The target is MsAm2_02490, a UPF0147 protein from Methanosarcinaceae archaeon Am2, and the sequence used may be one domain of it. The binding site is helical, with Trp77 at its center and serines, Met70 and Thr74 nearby.

Target sequence: MATDEYNETIAQCVMELDMIANDTSVPRNIRRSVTEIISILQNDNQELFLRATSGLSILSDVSSDPNLPMHTGTLIWSILGKLETIPPEV

Starting binder, a nanobody of 115 residues: EVQLVESGGGLVQTGDSLRLSCAASGSISSIYESAWFRQAPGKQRELVARVTSDGDTEYADFAKVRFTISRDTAKQTVYLQMSSLRPEDTAVYYCAVKYSGELYWGQGTQVTVSS

Predicted starting complex, target first:
């Protein structure tokens, strides 16, 4: 249903974040923060909205790093857009 | 607080051009990043283009030739110039601004391209 769609969106974000976490051209502090975001998004003890908003907050801070490669910044913006679409639960 | 208002959407025909505007209200310095996204019915929201605080731009593959992102810092406005529009460009277009560590989104403007 709609929840399955949002679970797939989170899974796609995790896969894209994992690529960043394993990209050695990305600064180590950023890769560490991205790994933390992955853990937050995969925490099955939290509702999808709480995972998405928590991850979005940290990722937005990460995107402000002046040493972020341009292509990584573009991918981060794309992930921010996907996370923004996760709605509050009823 | 920053508020974003998109405008310039509407119903156009295949091959037309259209310019979207995103006006920011509130106090913003000239140091901010912006992006345009779009979301068609039943699809995920996707990045169209971004512009960094230094003025560098990047585009999604589908937008690379036909769309241009720009900004007028004096007017606190971000633009998306779209040309050679196609029915598959039909979507709600959203602007986003990242300023002072915060991410702001507009409400969206509808673009509909008929054949």
């Amino acid at each position: 249903m709609a929840t399955d769609e949002y679970n797939e969106t989170i899974a796609q974000c995790v896969m894209e974040l994992d690529m960043i976490a394993n990209d050695t051209s990305v600064p180590r502090n950023i890769r560490r923060s991205v790994t933390e975001i992955i853990s937050i998004l995969q925490n099955d003890n939290q509702e999808l909205f709480l995972r998405a908003t928590s991850g979005l907050s940290i990722l937005s801070d990460v995107s402000s790093d002046p040493n972020l490669p341009m292509h990584t910044g573009t991918l981060i913006w794309s992930i921010l857009g996907k996370l923004e679409t996760i709605p509050p639960e009823v | 607080e920053v508020q974003l208002v998109e405008s310039g959407g509407g119903l156009v025909q295949t091959g037309d051009s259209l310019r979207l505007s995103c006006a920011a209200s509130g106090s913003i310095s000239s140091i901010y990043e912006s992006a345009w996204f779009r979301q068609a019915p039943g699809k995920q929201r996707e990045l169209v283009a971004r512009v960094t605080s230094d003025g560098d731009t990047e585009y999604a593959d589908f937008a690379k030739v036909r769309f241009t992102i720009s900004r007028d810092t004096a007017k606190q406005t971000v633009y998306l110039q779209m040309s050679s529009l196609r029915p598959e460009d039909t979507a709600v277009y959203y602007c986003a601004v990242k300023y002072s560590g915060e991410l702001y989104w507009g409400q969206g403007t509808q673009v509909t391209v008929s054949s």

Numbering is sequential along each chain rather than by an antibody scheme. All structures are computed, and every effect on binding reflects a prediction model's assessment of the interface, not a measurement.

At the start, the binder's CDR2 sits against target Met70 and Thr74, while CDR3 reaches target Ser63, Ser64 and Leu80. Side chains from the loops and the framework surround target Trp77. Each design mutates the best design so far and is compared with it.

## Design 1: positions 50 and 58

Arg50Leu and Glu58Val both change CDR2. Arg50 hydrogen-bonds to the target's Met70 backbone and Thr74, and lies against those residues, Gly73 and Trp77. Glu58 touches target Met70 and also bonds to Thr74. Computed binding goes down.

Leu50 rests against target Thr74 and Trp77, and Val58 against Met70 and Thr74. Neither side chain can hydrogen-bond, which probably makes the pair a poor match for this partly polar patch.

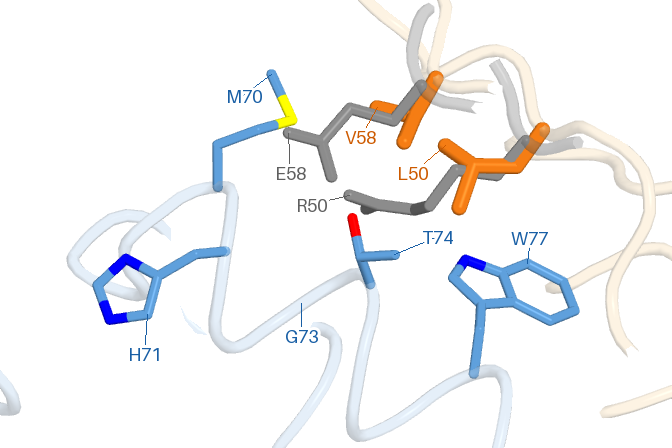
Arg50Leu and Glu58Val near target Met70, Thr74 and Trp77, with old side chains gray, new ones orange and target residues blue. Here and below, any dashes link polar atoms that lie close in one sampled model; only those that persist from model to model count as bonds in the text.

## Design 2: positions 33, 58 and 98

This design combines Glu33Gln, Glu58Gln and Lys98Ile. Glu33 in CDR1 grazes target Ser63 and Trp77, and Glu58 bonds to target Thr74. Lys98 in CDR3 bonds to target Ser63 and Ser64 and leans on Trp77. The design is predicted to bind far more weakly.

No reliable complex emerges, so there are no new contacts to show which mutation is responsible.

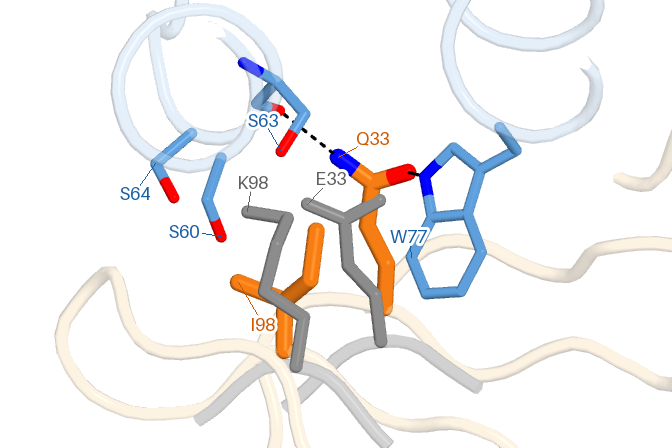
Lys98Ile and Glu33Gln beside target Ser60, Ser63, Ser64 and Trp77.

## Design 3: positions 57, 58 and 98

Thr57Lys changes a CDR2 residue that brushes target Met70. Glu58Leu replaces a hydrogen-bond partner of target Thr74, and Lys98Trp replaces one of target Ser63 and Ser64. Predicted affinity decreases sharply.

The binder's placement is uncertain. A bulky tryptophan might crowd target Trp77, though either CDR2 mutation could also contribute.

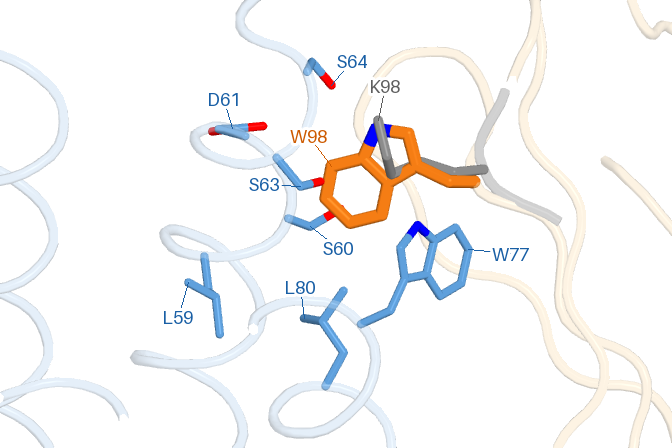
Lys98Trp, overlaid on the earlier design's pose, near target Ser60, Ser63, Ser64 and Trp77.

## Design 4: positions 50 and 57

Arg50Gln shortens and neutralizes the side chain that spans the target from Met70 to Trp77. Thr57Trp puts a large ring where there was only a light touch on target Met70. This is expected to be a much weaker binder.

The model cannot dock it convincingly. Glutamine may lack arginine's reach, but its effect cannot be separated from the tryptophan's.

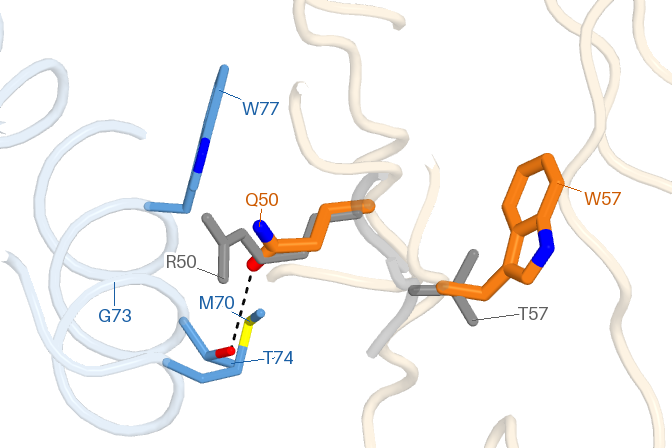
Arg50Gln and Thr57Trp with target Met70, Gly73, Thr74 and Trp77.

## Design 5: positions 50, 58 and 96

Arg50Tyr and Glu58Asp alter the CDR2 residues bonded to target Thr74. Ala96Gln enlarges a CDR3 residue that sits against target Trp77. Computed binding goes down steeply.

No trustworthy arrangement is found. Disturbed bonds to target Thr74 and crowding at Trp77 are both plausible causes.

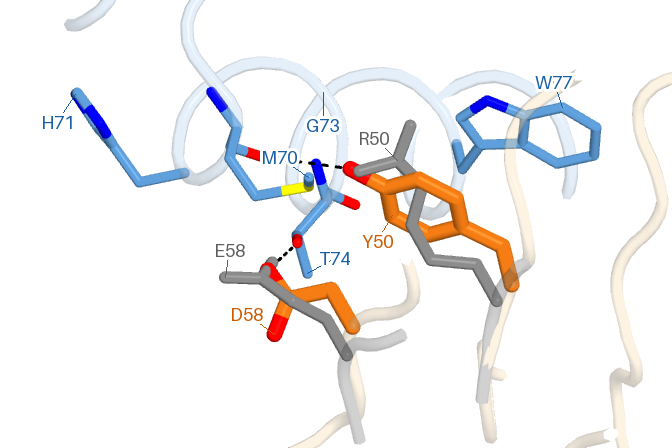
Arg50Tyr and Glu58Asp around target Met70, His71, Thr74 and Trp77.

## Design 6: positions 50, 96 and 103

Here Arg50Tyr joins Ala96Gly and Leu103Phe. Arg50 bonds to target Met70 and Thr74, Ala96 touches target Trp77, and Leu103 in CDR3 contacts target Trp77 and Leu80. The combination is predicted to bind far worse.

Tyr50 keeps arginine's packing and its bond to the target's Met70 backbone, but not the bond to Thr74. Gly96 hardly reaches target Trp77, while Phe103 adds contact with target Ser60. Binder Glu58 and Trp105 lose their bonds to target Thr74 and Glu84, respectively. The missing hydrogen bonds may outweigh the packing gained here and in the framework.

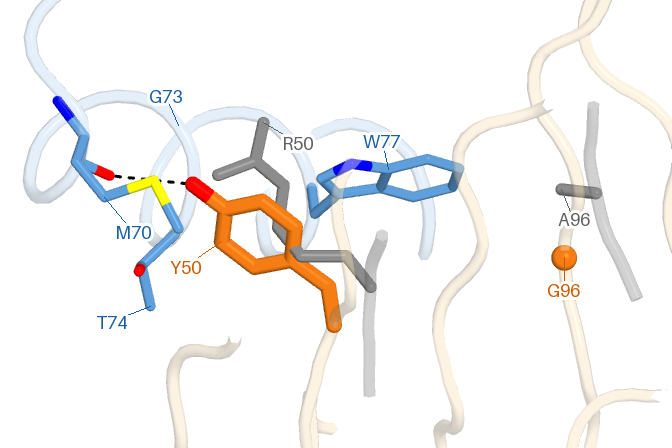
Arg50Tyr and Ala96Gly next to target Met70, Thr74 and Trp77.

## Design 7: positions 52 and 96

Thr52Lys and Ala96Arg introduce long, positive side chains. Thr52 in CDR2 rests on target Met70, and Ala96 on target Trp77. A large decrease in predicted affinity follows.

The prediction settles on no dependable binding mode. Both sites face nonpolar target groups, where added bulk and charge may be hard to accommodate.

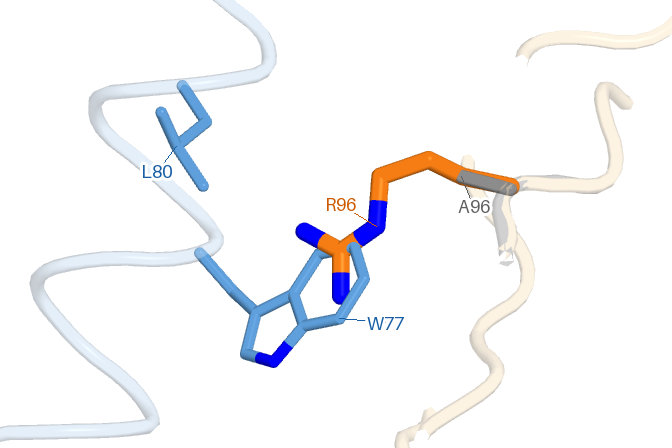
Ala96Arg, overlaid on the earlier design's pose, beside target Trp77 and Leu80.

## Design 8: positions 58 and 102

Glu58Gln removes the charge from a residue touching target Met70 and bonded to Thr74. Glu102Lys reverses a CDR3 charge that has no lasting target contact. The design is predicted to bind more weakly.

Gln58 keeps glutamate's contacts and Lys102 stays clear of the target, although binder Arg50 stops packing against target Met70. These contacts explain little. The shift toward positive charge might matter, perhaps because Glu58 helps position Arg50.

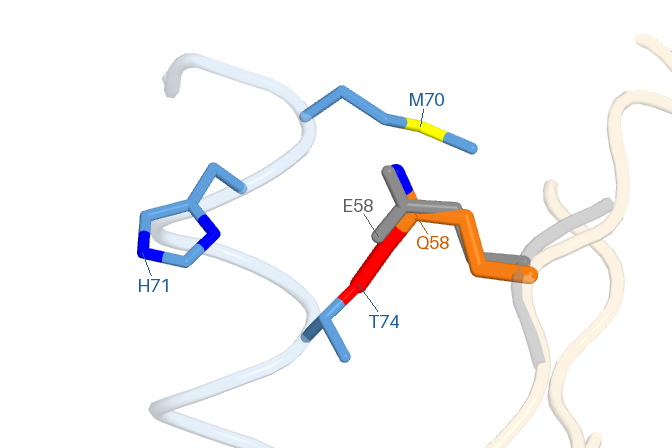
Glu58Gln near target Met70, His71 and Thr74.

## Design 9: positions 35 and 50

Ala35Ser adds a hydroxyl to a CDR1 residue lying against target Trp77. Arg50Asn shortens the side chain bonded to target Met70 and Thr74. The expected result is a far weaker binder.

Its position on the target is unresolved. Asparagine is probably too short to stand in for arginine, and the serine's share is unknown.

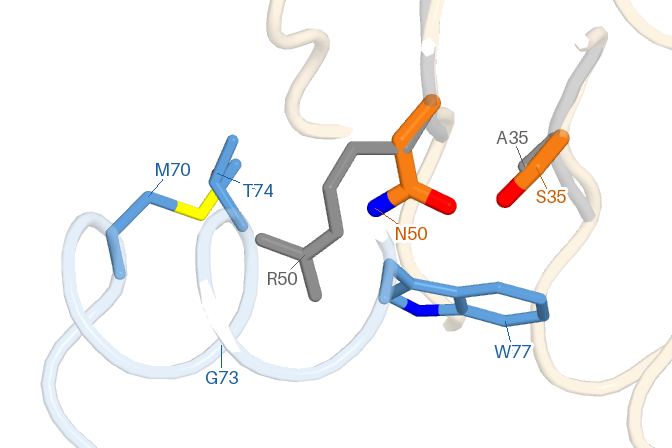
Arg50Asn and Ala35Ser, overlaid on the earlier design's pose, with target Met70, Thr74 and Trp77.

## Design 10: positions 29 and 33

Ser29Thr and Glu33Gln both lie in CDR1. Ser29 makes no consistent target contact, and Glu33 only skims target Ser63 and Trp77. Computed binding goes up, and this becomes the best design so far.

Thr29 remains away from the target. Gln33 hydrogen-bonds to the target's Ser63 backbone and to Trp77, and rests against that ring. Binder Lys98 gains bonds to target Ser60, while Arg50 and Ala96 lose some packing. Gln33 is the likelier contributor, since a neutral amide can both donate and accept hydrogen bonds, whereas glutamate's carboxylate only accepts them. It was also in design 2, so its value appears to depend on the accompanying mutations.

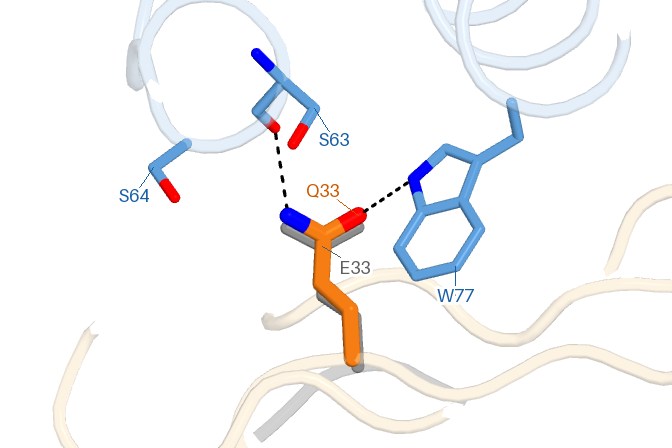
Glu33Gln beside target Ser63, Ser64 and Trp77.

## Design 11: positions 35 and 98

Ala35Val and Lys98Gln change residues that both touch target Trp77, with Lys98 now also bonded to target Ser60 and Ser64. Predicted affinity is essentially unchanged, and design 10 remains the best design so far.

Both new residues still meet target Trp77, and Gln98 bonds to the target's Ser60 backbone and Ser63. Target Glu84 gains a salt bridge with binder Arg45 but loses its bond to binder Trp105. The exchanges seem to balance, suggesting that position 98 needs no positive charge.

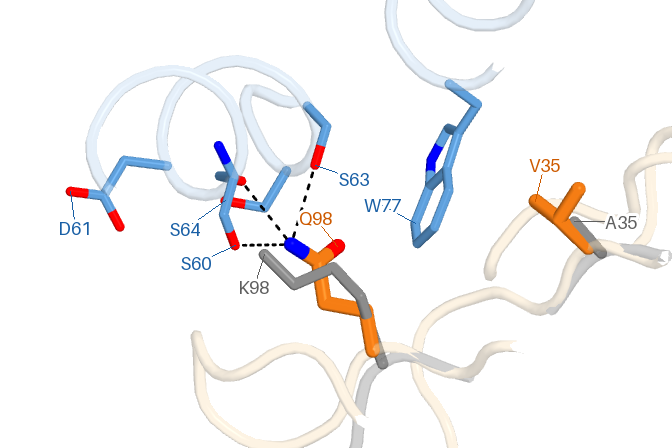
Lys98Gln and Ala35Val near target Ser60, Ser63, Ser64 and Trp77.

## Design 12: positions 31, 98 and 99

The mutations are Ile31Ser in CDR1, with Lys98Ile and Tyr99Asp in CDR3. Only Lys98 steadily engages the target, at Ser60, Ser64 and Trp77. The design is predicted to bind more tightly, and all three mutations carry forward.

Ile98 packs against target Ser60 and Trp77 without lysine's hydrogen bonds, while Ser31 and Asp99 make no stable contact. Binder Gln44 bonds to target Gln12, and binder Leu47 and Leu103 lose some packing. A branched, nonpolar side chain may suit the tryptophan ring, but the other mutations could help by shaping the loops. Ile98 and Gln33 also occurred together in design 2, which casts some suspicion on that design's Glu58Gln.

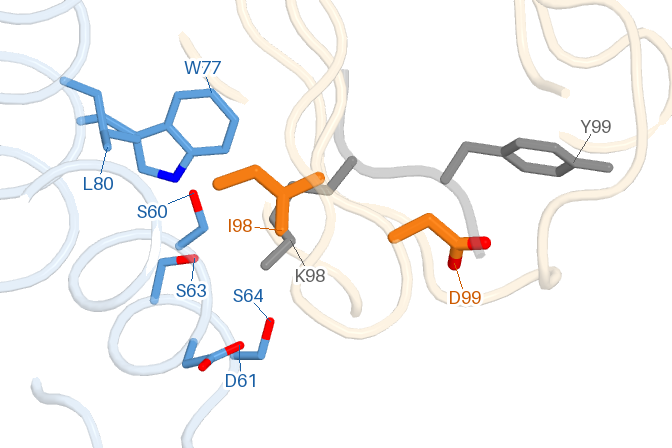
Lys98Ile and Tyr99Asp with target Ser60, Ser63, Ser64 and Trp77.

## Design 13: positions 50 and 57

Arg50Glu reverses the charge of the residue bonded to target Met70 and Thr74. Thr57His replaces a marginal contact with target Met70. Predicted affinity decreases.

Glu50 still bonds to target Thr74 and touches Trp77, but loses Met70 and Gly73. His57 has no persistent contact. Binder Gln33 lets go of target Trp77, while the backbone of binder Gly101 gains a bond to target Ser60. Glutamate cannot donate a hydrogen bond to a backbone carbonyl, which may explain part of the decline.

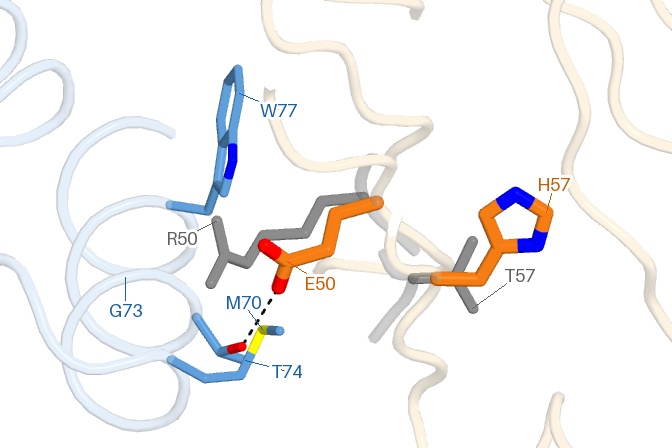
Arg50Glu and Thr57His near target Met70, Gly73, Thr74 and Trp77.

## Design 14: positions 50 and 98

Arg50Lys keeps the positive charge beside target Met70 and Thr74. Ile98Thr puts a smaller, polar residue where isoleucine meets target Ser60 and Trp77. This design is predicted to bind much worse.

The modelled complex is too uncertain to interpret. Lysine lacks arginine's flat, branched bonding group, and threonine offers less nonpolar surface, so either could be responsible.

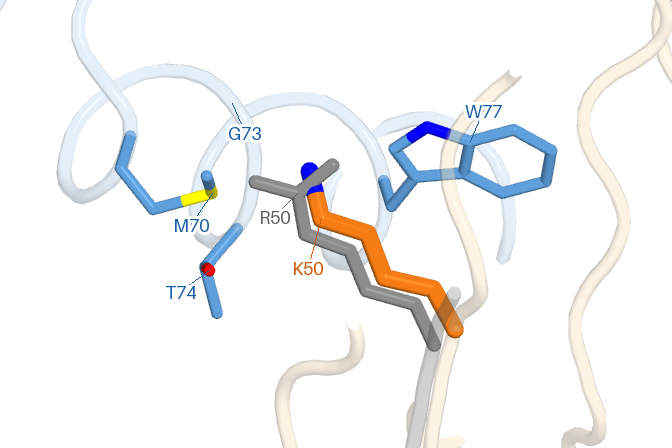
Arg50Lys alongside target Met70, Gly73, Thr74 and Trp77.

## Design 15: positions 34 and 35

Ser34Ala and Ala35Gly trim neighboring CDR1 residues. Ser34 scarcely reaches target Trp77, while Ala35 rests against it. The result is expected to be a stronger binder and becomes the best design so far.

Both new residues only graze target Trp77, and binder Leu103 regains contact with target Leu80. The trimming may let the surfaces settle together, but the contacts give no clear explanation, and valine was tolerated at position 35 in design 11.

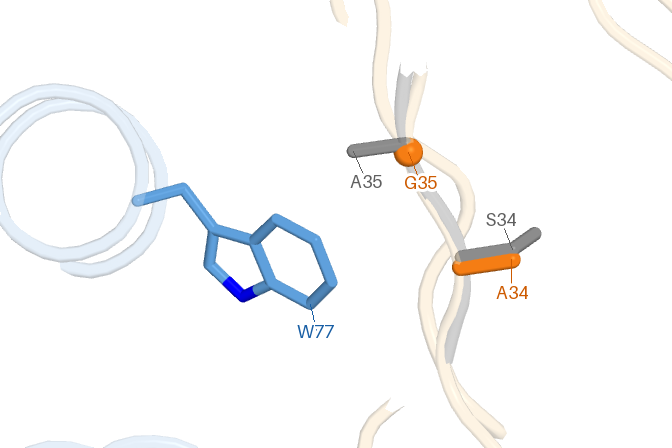
Ala35Gly and Ser34Ala beside target Trp77.

## Design 16: positions 50 and 98

Arg50Asp puts a short acid in place of the residue bonded to target Met70 and Thr74. Ile98Lys restores the original lysine where isoleucine touches target Ser60 and Trp77. Computed binding goes down by a wide margin.

No credible docking results. Because earlier designs formed an interface with Lys98, Asp50 is the likelier cause.

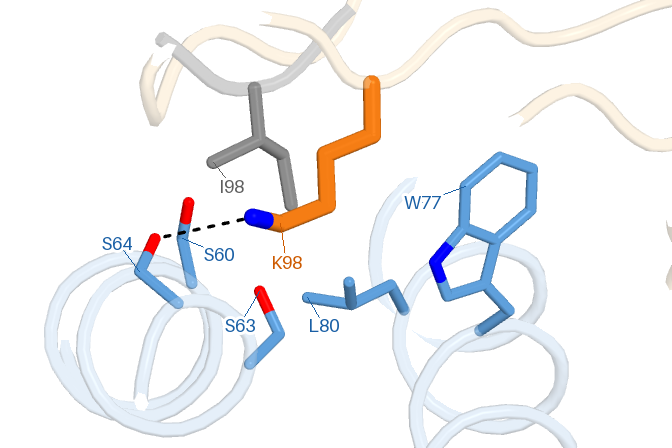
Ile98Lys near target Ser60, Ser63, Ser64 and Trp77.

## Design 17: positions 101 and 103

Gly101Asn and Leu103Phe enlarge CDR3 residues. Gly101 brushes target Ser60, Asp61 and Ser64, and Leu103 lies against target Leu80. The design is predicted to bind worse.

Asn101 hydrogen-bonds to target Asp61 and Ser64, and Phe103 reaches target Leu56 as well as Leu80. However, binder Ile98 loses contact with target Ser60, and binder Arg45 with target Gly81. The added bulk may shift the loop enough to outweigh the new contacts.

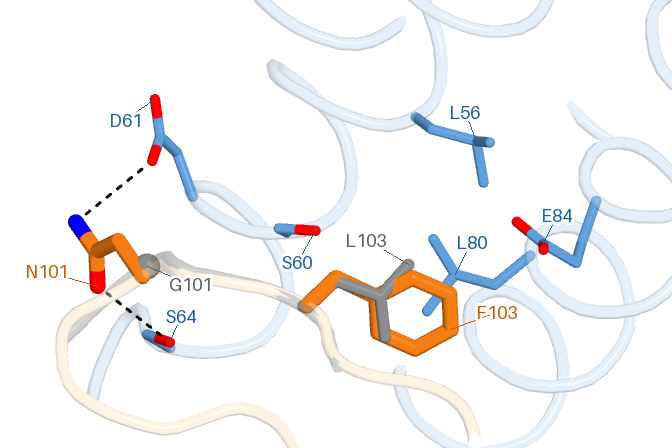
Leu103Phe and Gly101Asn with target Leu56, Asp61, Ser64 and Leu80.

## The best design and what the predictions favor

Design 15 is the best overall, with a confidently modelled interface and far better predicted binding than the start. It carries Ser29Thr, Ile31Ser, Glu33Gln, Ser34Ala, Ala35Gly, Lys98Ile and Tyr99Asp.

Its sequence: EVQLVESGGGLVQTGDSLRLSCAASGSITSSYQAGWFRQAPGKQRELVARVTSDGDTEYADFAKVRFTISRDTAKQTVYLQMSSLRPEDTAVYYCAVIDSGELYWGQGTQVTVSS

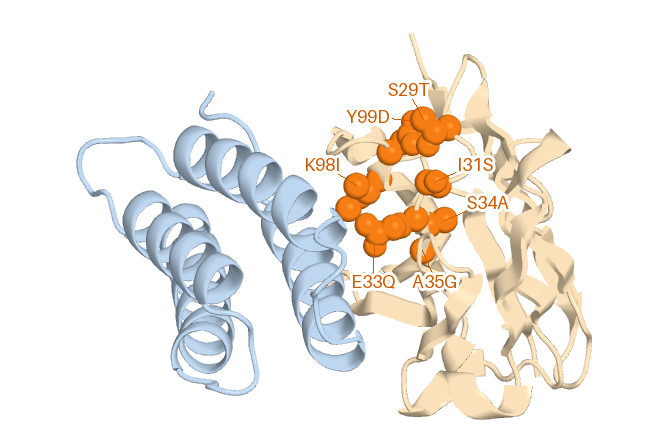
The final complex, with the target pale blue, the binder pale orange and side chains that differ from the start as orange spheres.

The predictions favor a binder that encloses target Trp77, here with Gln33, Phe37, Leu47, Arg50 and Ile98. Position 33 suits a neutral amide that bonds to target Ser63 and Trp77. Position 98 fares best with isoleucine, although lysine and glutamine also support an interface. The best design has small residues at positions 34, 35 and 96.

At binder position 50, the predictions favor arginine, which bonds to both the target's Met70 backbone and Thr74. Binder Thr52, Asp56 and Glu58 cover target Met70, while Leu103 and Trp105 meet target Leu80. The untested framework residues Gln44, Arg45 and Trp105 extend the interface to target Gln12, Thr85 and Glu84, respectively.

The predictions argue against replacing binder Arg50, Glu58 or Ala96, and against adding bulk at positions 101 and 103, since every design that does so has lower computed binding. No mutation was tried alone, so each of these preferences is an inference from combinations.